Scientist: The target is a cyclic nucleotide-binding domain-containing protein from Acholeplasma: MNYELFEFSQEGYKSLMTYQNWRVAILNYIDDCSLDGLIYFEAHHETDEVFVLLDGSATLLFLDVNDEKSLSIEAVHLEKNKIYNVKKDVYHTQVLSIDAKLLIIEEDNTGDLNSTKYYIDSKLRTKIKEIL

The starting binder is a nanobody, numbered sequentially: QVQLVESGGGLVQAGDSLRLSCAASGRTFSSLLMGWFRQAPGKERERVASINPDGSFTDYADSVKGRFTISRDNAKRTLYLQMNTLKPEDTAVYYCAASRDFRRRYWGQGTQVTVSS

Modelled complex:
């Protein structure tokens, strides 16, 4: 067999293949990726995370948590078929359109044991809505 | 797999209180992000409240702040919504929801809350 073919059209995140230490996943729309459904930013401490927008529209949100009193948010609207590499230890999340599809690549060992969540309260949600 | 079953809905008058419950099956209840959503006739489903796995963080929609309280009992695998000072605009089907790591969102079947003036 010369190649493998993977597809994923259901909602949410699914890891589709693993090679050596890295995995390739698809993230499709799920309510957790809507503006009103966001719950947390997440930082991964042992991997960068590659994002490629394949379809629809998507915005990456970055949270700077160096000082809780001076939280700041950056939004990056993804261009289709460009490679965005989110650096390790950077708090991020994503807002997707209903038809969005993202390709994601990261270390296969990425999970709760090497990641940190920053939960979104109503004040932070208001800040997000103001910049989008 | 997670199954969610809501209860406690009903018909009440404005100013009344109701407590909704959501029973969850599954050994991973204590690791789930949980929330309550509602959908009024002809409107989009909206988030009402959310709570993180250990209950240390809660958040509310502006329309219910001060009147509704979300809580969870991980030992009993149950999510609660205490709704005080109910208004006619709170009339909706209320849904329990759970998720983990963007993989899949689980929804209950919903429970009707009707608030008459």
């Amino acid at each position: 067999m010369n190649y493998e073919l993977f597809e994923f059209s259901q909602e949410g995140y699914k890891s589709l293949m693993t090679y050596q230490n890295w995995r390739v996943a698809i993230l499709n729309y799920i309510d957790d990726c809507s503006l009103d459904g966001l719950i947390y930013f997440e930082a991964h401490h042992e991997t960068d995370e590659v994002f490629v927008l394949l379809d629809g529209s998507a915005t990456l949100l970055f949270l700077d948590v160096n000082d809780e009193k001076s939280l700041s948010i950056e939004a990056v609207h993804l261009e289709k078929n460009k490679i965005y590499n989110v650096k390790k230890d950077v708090y991020h999340t994503q807002v997707l359109s209903i038809d969005a599809k993202l390709l994601i690549i990261e270390e296969d060992n990425t999970g709760d044991l090497n990641s940190t969540k920053y939960y979104i309260d109503s004040k932070l949600r208001t800040k997000i809505k103001e910049i989008l | 797999q997670v199954q969610l079953v809501e209860s406690g809905g009903g018909l009440v008058q404005a100013g009344d209180s109701l407590r909704l419950s959501c029973a969850a099956s599954g050994r991973t209840f204590s690791s789930l992000l949980m929330g309550w959503f509602r959908q009024a006739p002809g409107k989009e489903r909206e988030r009402v409240a959310s709570i993180n796995p250990d209950g240390s963080f809660t958040d509310y929609a502006d329309s219910v702040k001060g009147r509704f309280t979300i809580s969870r009992d991980n030992a009993k695998r149950t999510l609660y919504l205490q709704m005080n000072t109910l208004k006619p605009e709170d009339t909706a089907v209320y849904y329990c929801a759970a998720s983990r790591d963007f993989r899949r969102r689980y929804w209950g079947q919903g429970t009707q809350v009707t608030v008459s003036s």

All structures and outcomes here are computed predictions, with no binding measured.

In the binder's CDR2, Phe57 rests against target Tyr119, Ile120 and Asp121. Does the F57V variant bind more tightly or more loosely than the start?

Colleague: Neither; it is predicted to bind about as well, so the start remains the incumbent. Valine loses Ile120 but keeps the other two contacts, which may be enough.

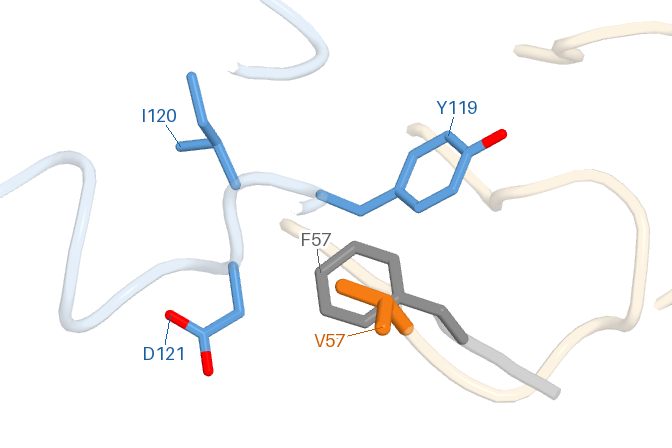
F57V beside target Tyr119, Ile120 and Asp121, with the old side chain gray, the new one orange and target residues blue. Dashes in these pictures mark polar contacts in a single prediction; the discussion ignores those that don't recur across predictions.

Scientist: Leu32 in CDR1 has no lasting contact with the target. What does L32Y do to affinity?

Colleague: Predicted affinity holds steady, and leucine stays. Tyrosine finds no partner either, while binder Asp59 and Ser99 lose hydrogen bonds at no apparent cost.

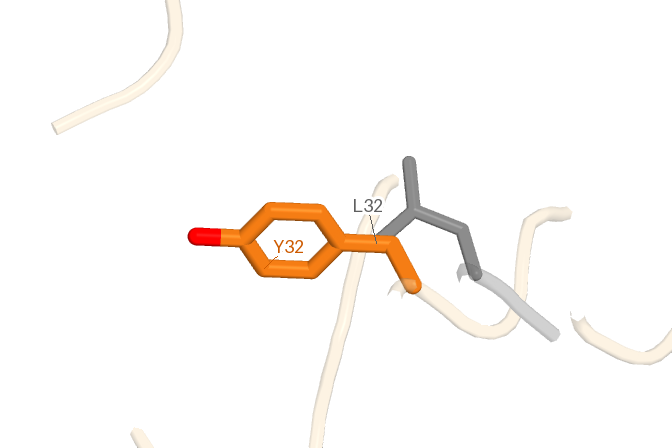
L32Y, with no target residue near enough to draw.

Scientist: Back at binder Phe57, on the target's Tyr119 to Asp121 stretch, does F57S make the binder stickier?

Colleague: No, far less sticky in the prediction, so it is dropped. No reliable pose emerges, but a small polar serine probably cannot cover Tyr119 as phenylalanine and valine do.

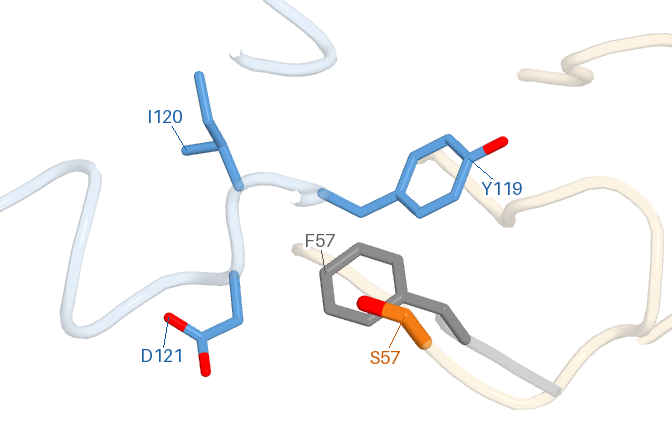
F57S with target Tyr119, Ile120 and Asp121.

Scientist: Does F57W improve complementarity with that same stretch?

Colleague: Yes, modelled binding improves, and this variant becomes the incumbent. Tryptophan gives up target Asp121 but keeps Tyr119, reaches Ile39 and hydrogen-bonds to the Ile120 backbone. Its broad ring and NH donor plausibly suit this mix of nonpolar surface and exposed backbone.

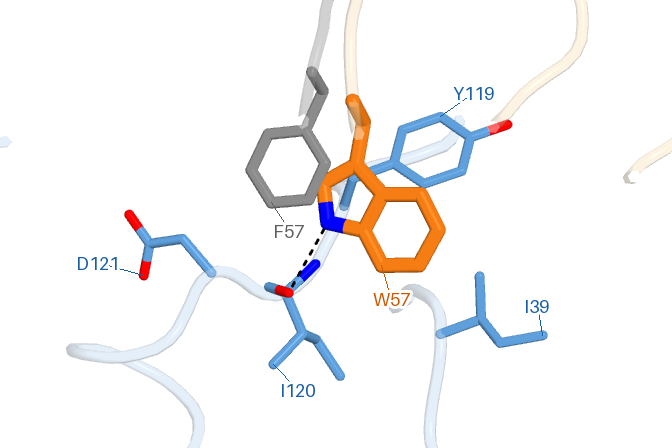
F57W with target Ile39, Tyr119, Ile120 and Asp121.

Scientist: In CDR3, Ser99 grazes target Asp32, and Arg104 grazes target Glu11 and Ile30. Binder Asp101 hydrogen-bonds to target Tyr40 and pairs with Lys117, near the acidic Glu42 and Asp112. Is S99R+D101G+R104L tolerated without loss of affinity?

Colleague: No, predicted affinity falls sharply, and the incumbent stays. There is no dependable pose to inspect. Losing the salt bridge or loosening the loop with glycine could matter, but no one change can be blamed.

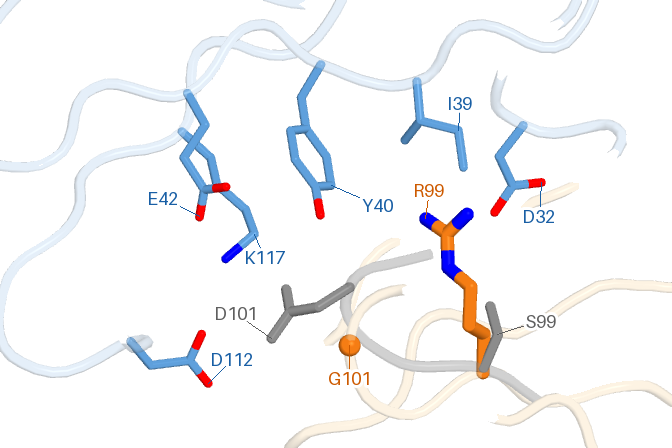
D101G and S99R laid onto the earlier pose, near target Asp32, Tyr40, Glu42, Asp112 and Lys117.

Scientist: Arg105 in CDR3 forms a salt bridge with target Asp32. How would R105K change engagement?

Colleague: It strengthens predicted engagement and joins F57W in the incumbent. Lysine keeps the bridge, lies against target Ile30 and hydrogen-bonds through its backbone to Glu11. The slimmer side chain may let the loop settle while preserving the charge.

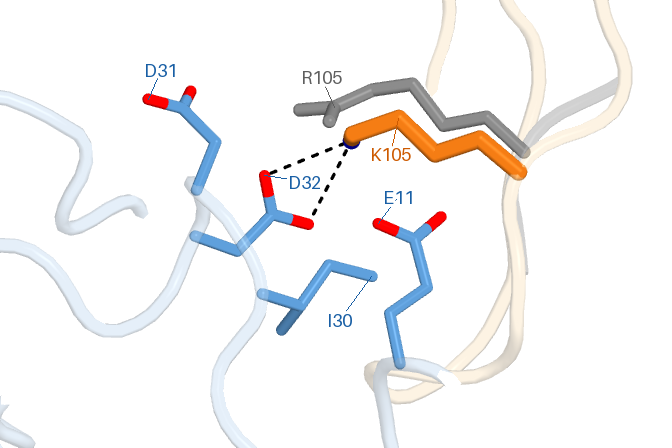
R105K with target Glu11, Ile30, Asp31 and Asp32.

Scientist: Binder Asn52 touches target Tyr119, and binder Arg104 touches target Glu11. Phe102 in CDR3 sits against target Asp32, Cys33 and Tyr40, with a backbone-to-backbone hydrogen bond to Tyr13. Does N52L+F102I+R104S bind more tightly or more loosely?

Colleague: Much more loosely, by prediction, so it is set aside. The binder shifts: Leu52 moves to target Gly37 and Arg125, Ile102 loses the Tyr13 bond, and Ser104 has no steady partner. Binder Trp57 also loses its contacts, so the harm seems to spread across the interface, though its source is unresolved.

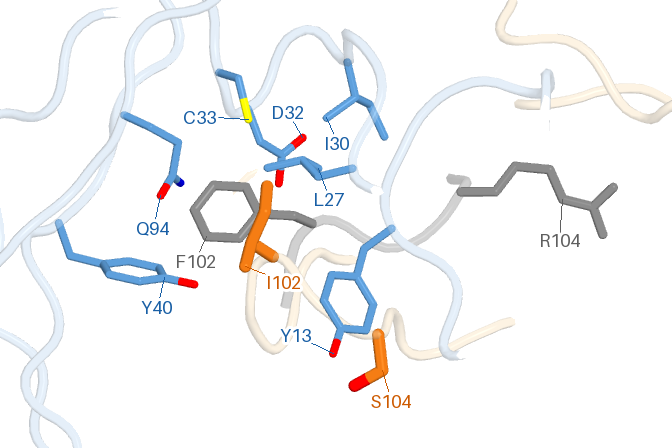
F102I and R104S with target residues including Tyr13, Leu27, Asp32, Cys33 and Tyr40.

Scientist: Binder Leu32 still lacks a steady target contact. Does L32Y make the present incumbent stickier?

Colleague: No, it is computed to be far less sticky this time and is not kept. Tyrosine still has no partner, while binder Arg104 and Lys105 lose their contacts with target Glu11. An indirect effect on CDR3 is possible, but the contacts hardly explain so large a drop.

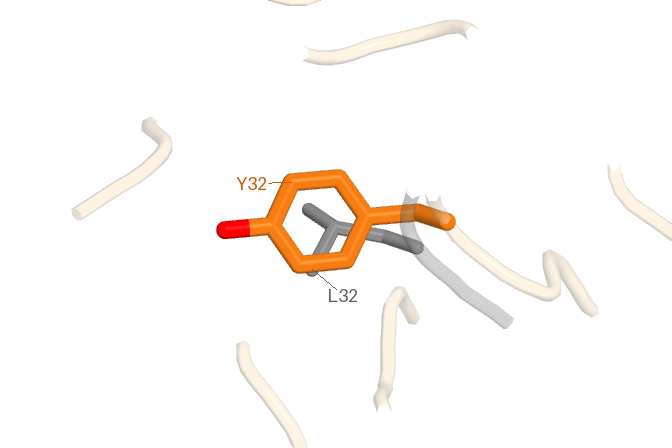
L32Y, with no target residue within drawing range.

Scientist: Binder Asn52 meets target Tyr119, binder Asp59 pairs with target Arg125, and binder Phe102 holds target Tyr13, Asp32, Cys33 and Tyr40. Does N52F+D59L+F102D improve complementarity?

Colleague: No, predicted binding worsens greatly, with no trustworthy pose, and the incumbent stands. The variant removes a salt bridge and would put a carboxylate near target Asp32. Either could hurt, as could the bulk at position 52.

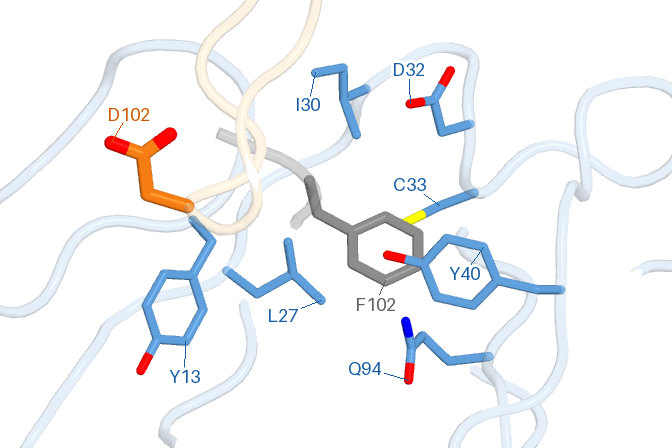
F102D laid onto the earlier pose, near target Tyr13, Asp32, Cys33 and Tyr40.

Scientist: Leu33 in CDR1 touches target Ile39. Binder Arg104 and Lys105 both contact target Glu11, with the lysine also engaging Ile30 and Asp32. Is L33Y+R104M+K105S tolerated?

Colleague: No, much of the expected affinity is lost, so it is discarded. The binder cannot be placed with confidence. Removing two positive charges beside an acidic patch is a plausible cause, though tyrosine might also crowd position 33.

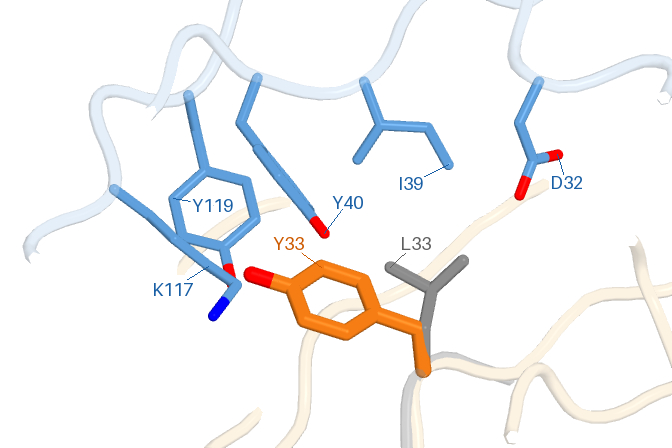
L33Y laid onto the earlier pose, near target Asp32, Ile39, Tyr40, Lys117 and Tyr119.

Scientist: Arg100 in CDR3 only brushes target Asp112. What does R100E do to affinity?

Colleague: Nothing meaningful in the prediction, so arginine stays. Glutamate makes no steady contact, suggesting this position is peripheral enough here to absorb a charge reversal.

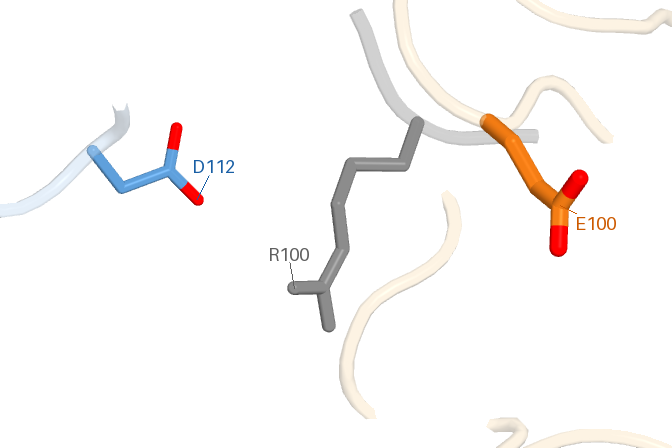
R100E with target Asp112.

Scientist: Binder Trp57 covers target Ile39 and Tyr119 and bonds to the Ile120 backbone. Does W57V make the binder stickier?

Colleague: No, about equally sticky as modelled, and the incumbent is unchanged. Valine contacts target Tyr119 and Asp121, while binder Leu33 also reaches Tyr119. Nonpolar cover seems to be the basic need, with tryptophan's advantage depending on the surrounding sequence.

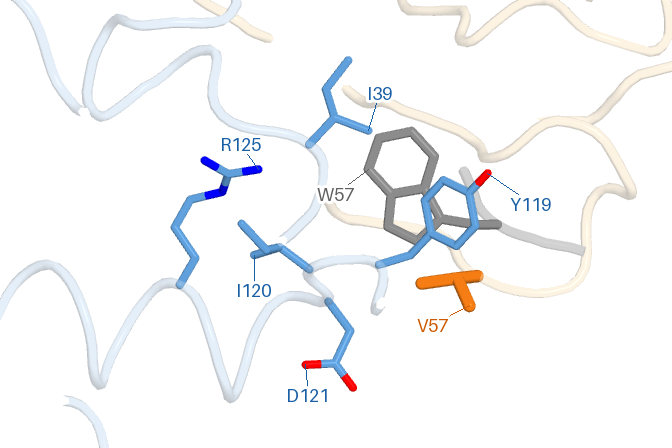
W57V with target Ile39, Tyr119, Ile120, Asp121 and Arg125.

Scientist: Binder Phe102 lies on target Asp32, Cys33 and Tyr40 and bonds to Tyr13. Does F102L improve complementarity?

Colleague: No, computed binding is unchanged, and phenylalanine stays. Leucine keeps the backbone bond and nestles against target Leu27 and Cys33, so the aromatic ring appears dispensable.

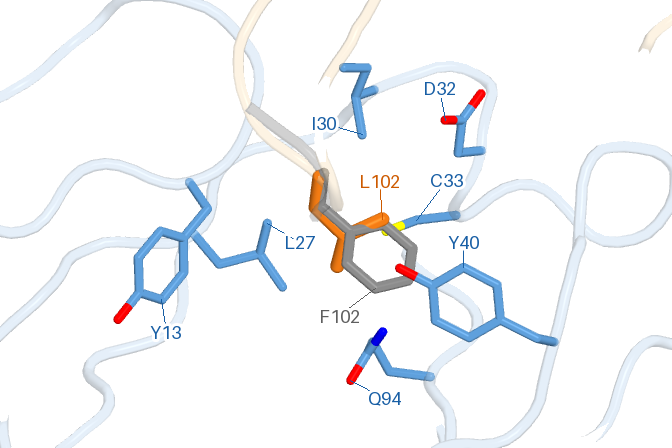
F102L with target residues including Tyr13, Leu27, Cys33 and Tyr40.

Scientist: Binder Arg104 leans on target Glu11. Is R104Y tolerated without loss of affinity?

Colleague: No, the predicted loss is large, so arginine is retained. Tyrosine moves onto target Asp32 and the pose shifts. Binder Asp101 loses its bridge to target Lys117, and binder Lys105 loses target Glu11 and Ile30. Despite its modest contact, the arginine may help position the whole loop.

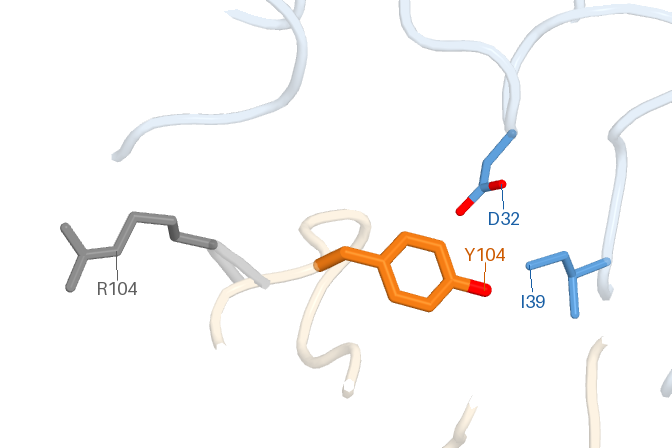
R104Y with target Asp32 and Ile39, the old binder laid onto the new pose.

Scientist: Its CDR3 neighbor Arg103 makes only glancing contact with target Tyr13 and Ile30. How would R103P change engagement?

Colleague: It greatly weakens modelled engagement and is left behind. Proline sits against target Gly12, Tyr13 and Ile30, but the binder moves and its Asp101 again loses target Lys117. Proline's constrained backbone probably distorts the loop, outweighing the added contact.

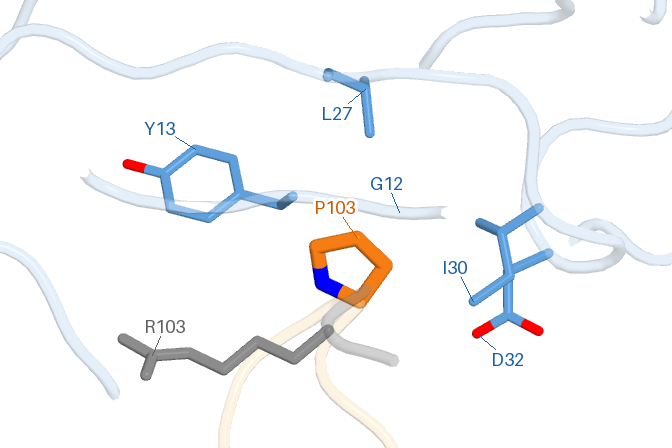
R103P with target Gly12, Tyr13, Leu27, Ile30 and Asp32.

Scientist: Asp59 in CDR2 forms a salt bridge with target Arg125. Does the D59Q variant bind more tightly or more loosely?

Colleague: Neither, according to the prediction, so aspartate remains. Glutamine hydrogen-bonds to target Arg125 and the Asp36 backbone, which apparently makes up for the lost charge pair.

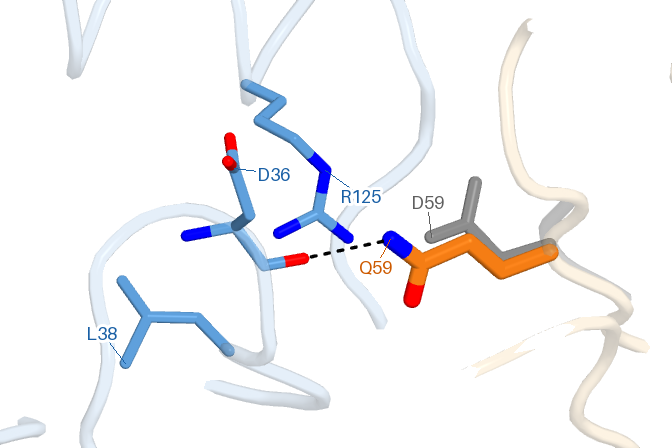
D59Q with target Asp36, Leu38 and Arg125.

Scientist: Returning to binder Phe102, against target Tyr13, Asp32, Cys33 and Tyr40, what does F102R do to affinity?

Colleague: Expected affinity holds steady, and so does the incumbent. Arginine keeps the Tyr13 bond and the Cys33 and Tyr40 contacts, adding hydrogen bonds to target Thr93 and the Tyr40 backbone. Its long stem may stand in for the ring while its tip finds polar partners.

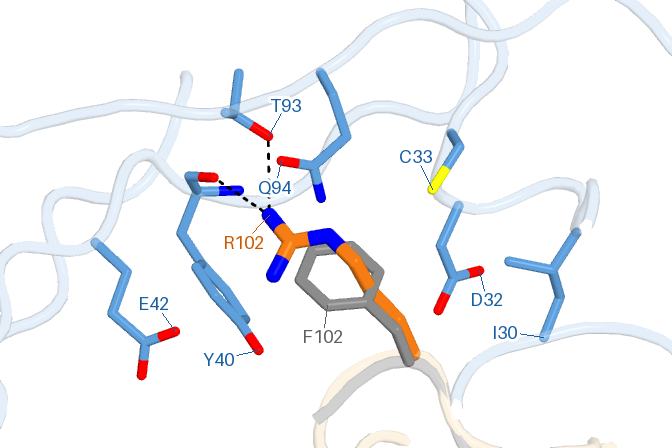
F102R with target residues including Asp32, Cys33, Tyr40 and Thr93.

Scientist: Binder Leu32 has no steady partner, binder Leu33 touches target Ile39, and binder Trp57 engages target Ile39, Tyr119 and Ile120. Does L32Y+L33E+W57V make the binder stickier?

Colleague: Yes, it is predicted to be stickier and becomes the incumbent. Glu33 lies against target Ile39, Tyr40 and Tyr119, forms a salt bridge with Lys117 and hydrogen-bonds to Tyr119. Val57 meets target Tyr119 and Asp121, while Tyr32 remains unpartnered. Framework Arg47 also trades its bridge to target Asp31 for one to Asp36. Glu33 is a tempting explanation, since neither other change helps alone, but no variant isolates it.

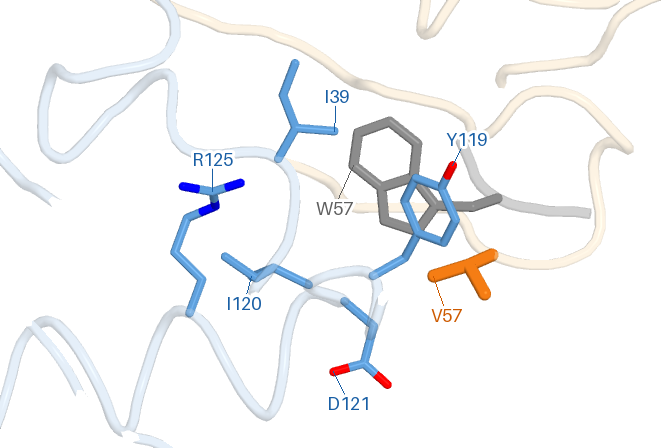
W57V, one of the combined changes, with target Ile39, Tyr119, Ile120, Asp121 and Arg125.

Scientist: Which design is best overall?

Colleague: That one, predicted to bind far better than the start. It carries L32Y+L33E+F57V+R105K: QVQLVESGGGLVQAGDSLRLSCAASGRTFSSYEMGWFRQAPGKERERVASINPDGSVTDYADSVKGRFTISRDNAKRTLYLQMNTLKPEDTAVYYCAASRDFRRKYWGQGTQVTVSS

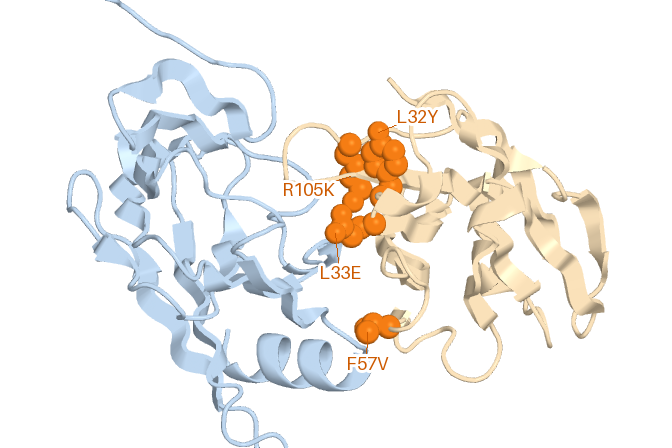
The whole final complex, with the target pale blue, the binder pale orange and side chains that differ from the start as orange spheres.

Scientist: What does this target want from a binder?

Colleague: The predictions favor a nonpolar side chain at binder position 57 over target Tyr119: valine, phenylalanine or tryptophan, but not serine. Nearby, they favor glutamate at 33 facing target Lys117, at least alongside Tyr32 and Val57, and a polar partner for target Arg125 at 59, either aspartate or glutamine.

In CDR3, they favor lysine at 105 against target Asp31 and Asp32, and a loop shape that keeps binder Asp101 paired with target Lys117 and the backbone at 102 bonded to target Tyr13. Phenylalanine, leucine and arginine all serve at 102, each reaching target Cys33.

They argue against proline at 103, tyrosine at 104, and combined changes that strip the loop's charged residues. Even a position with no steady contact, such as binder 32, can matter, so each change needs judging in the sequence that will carry it.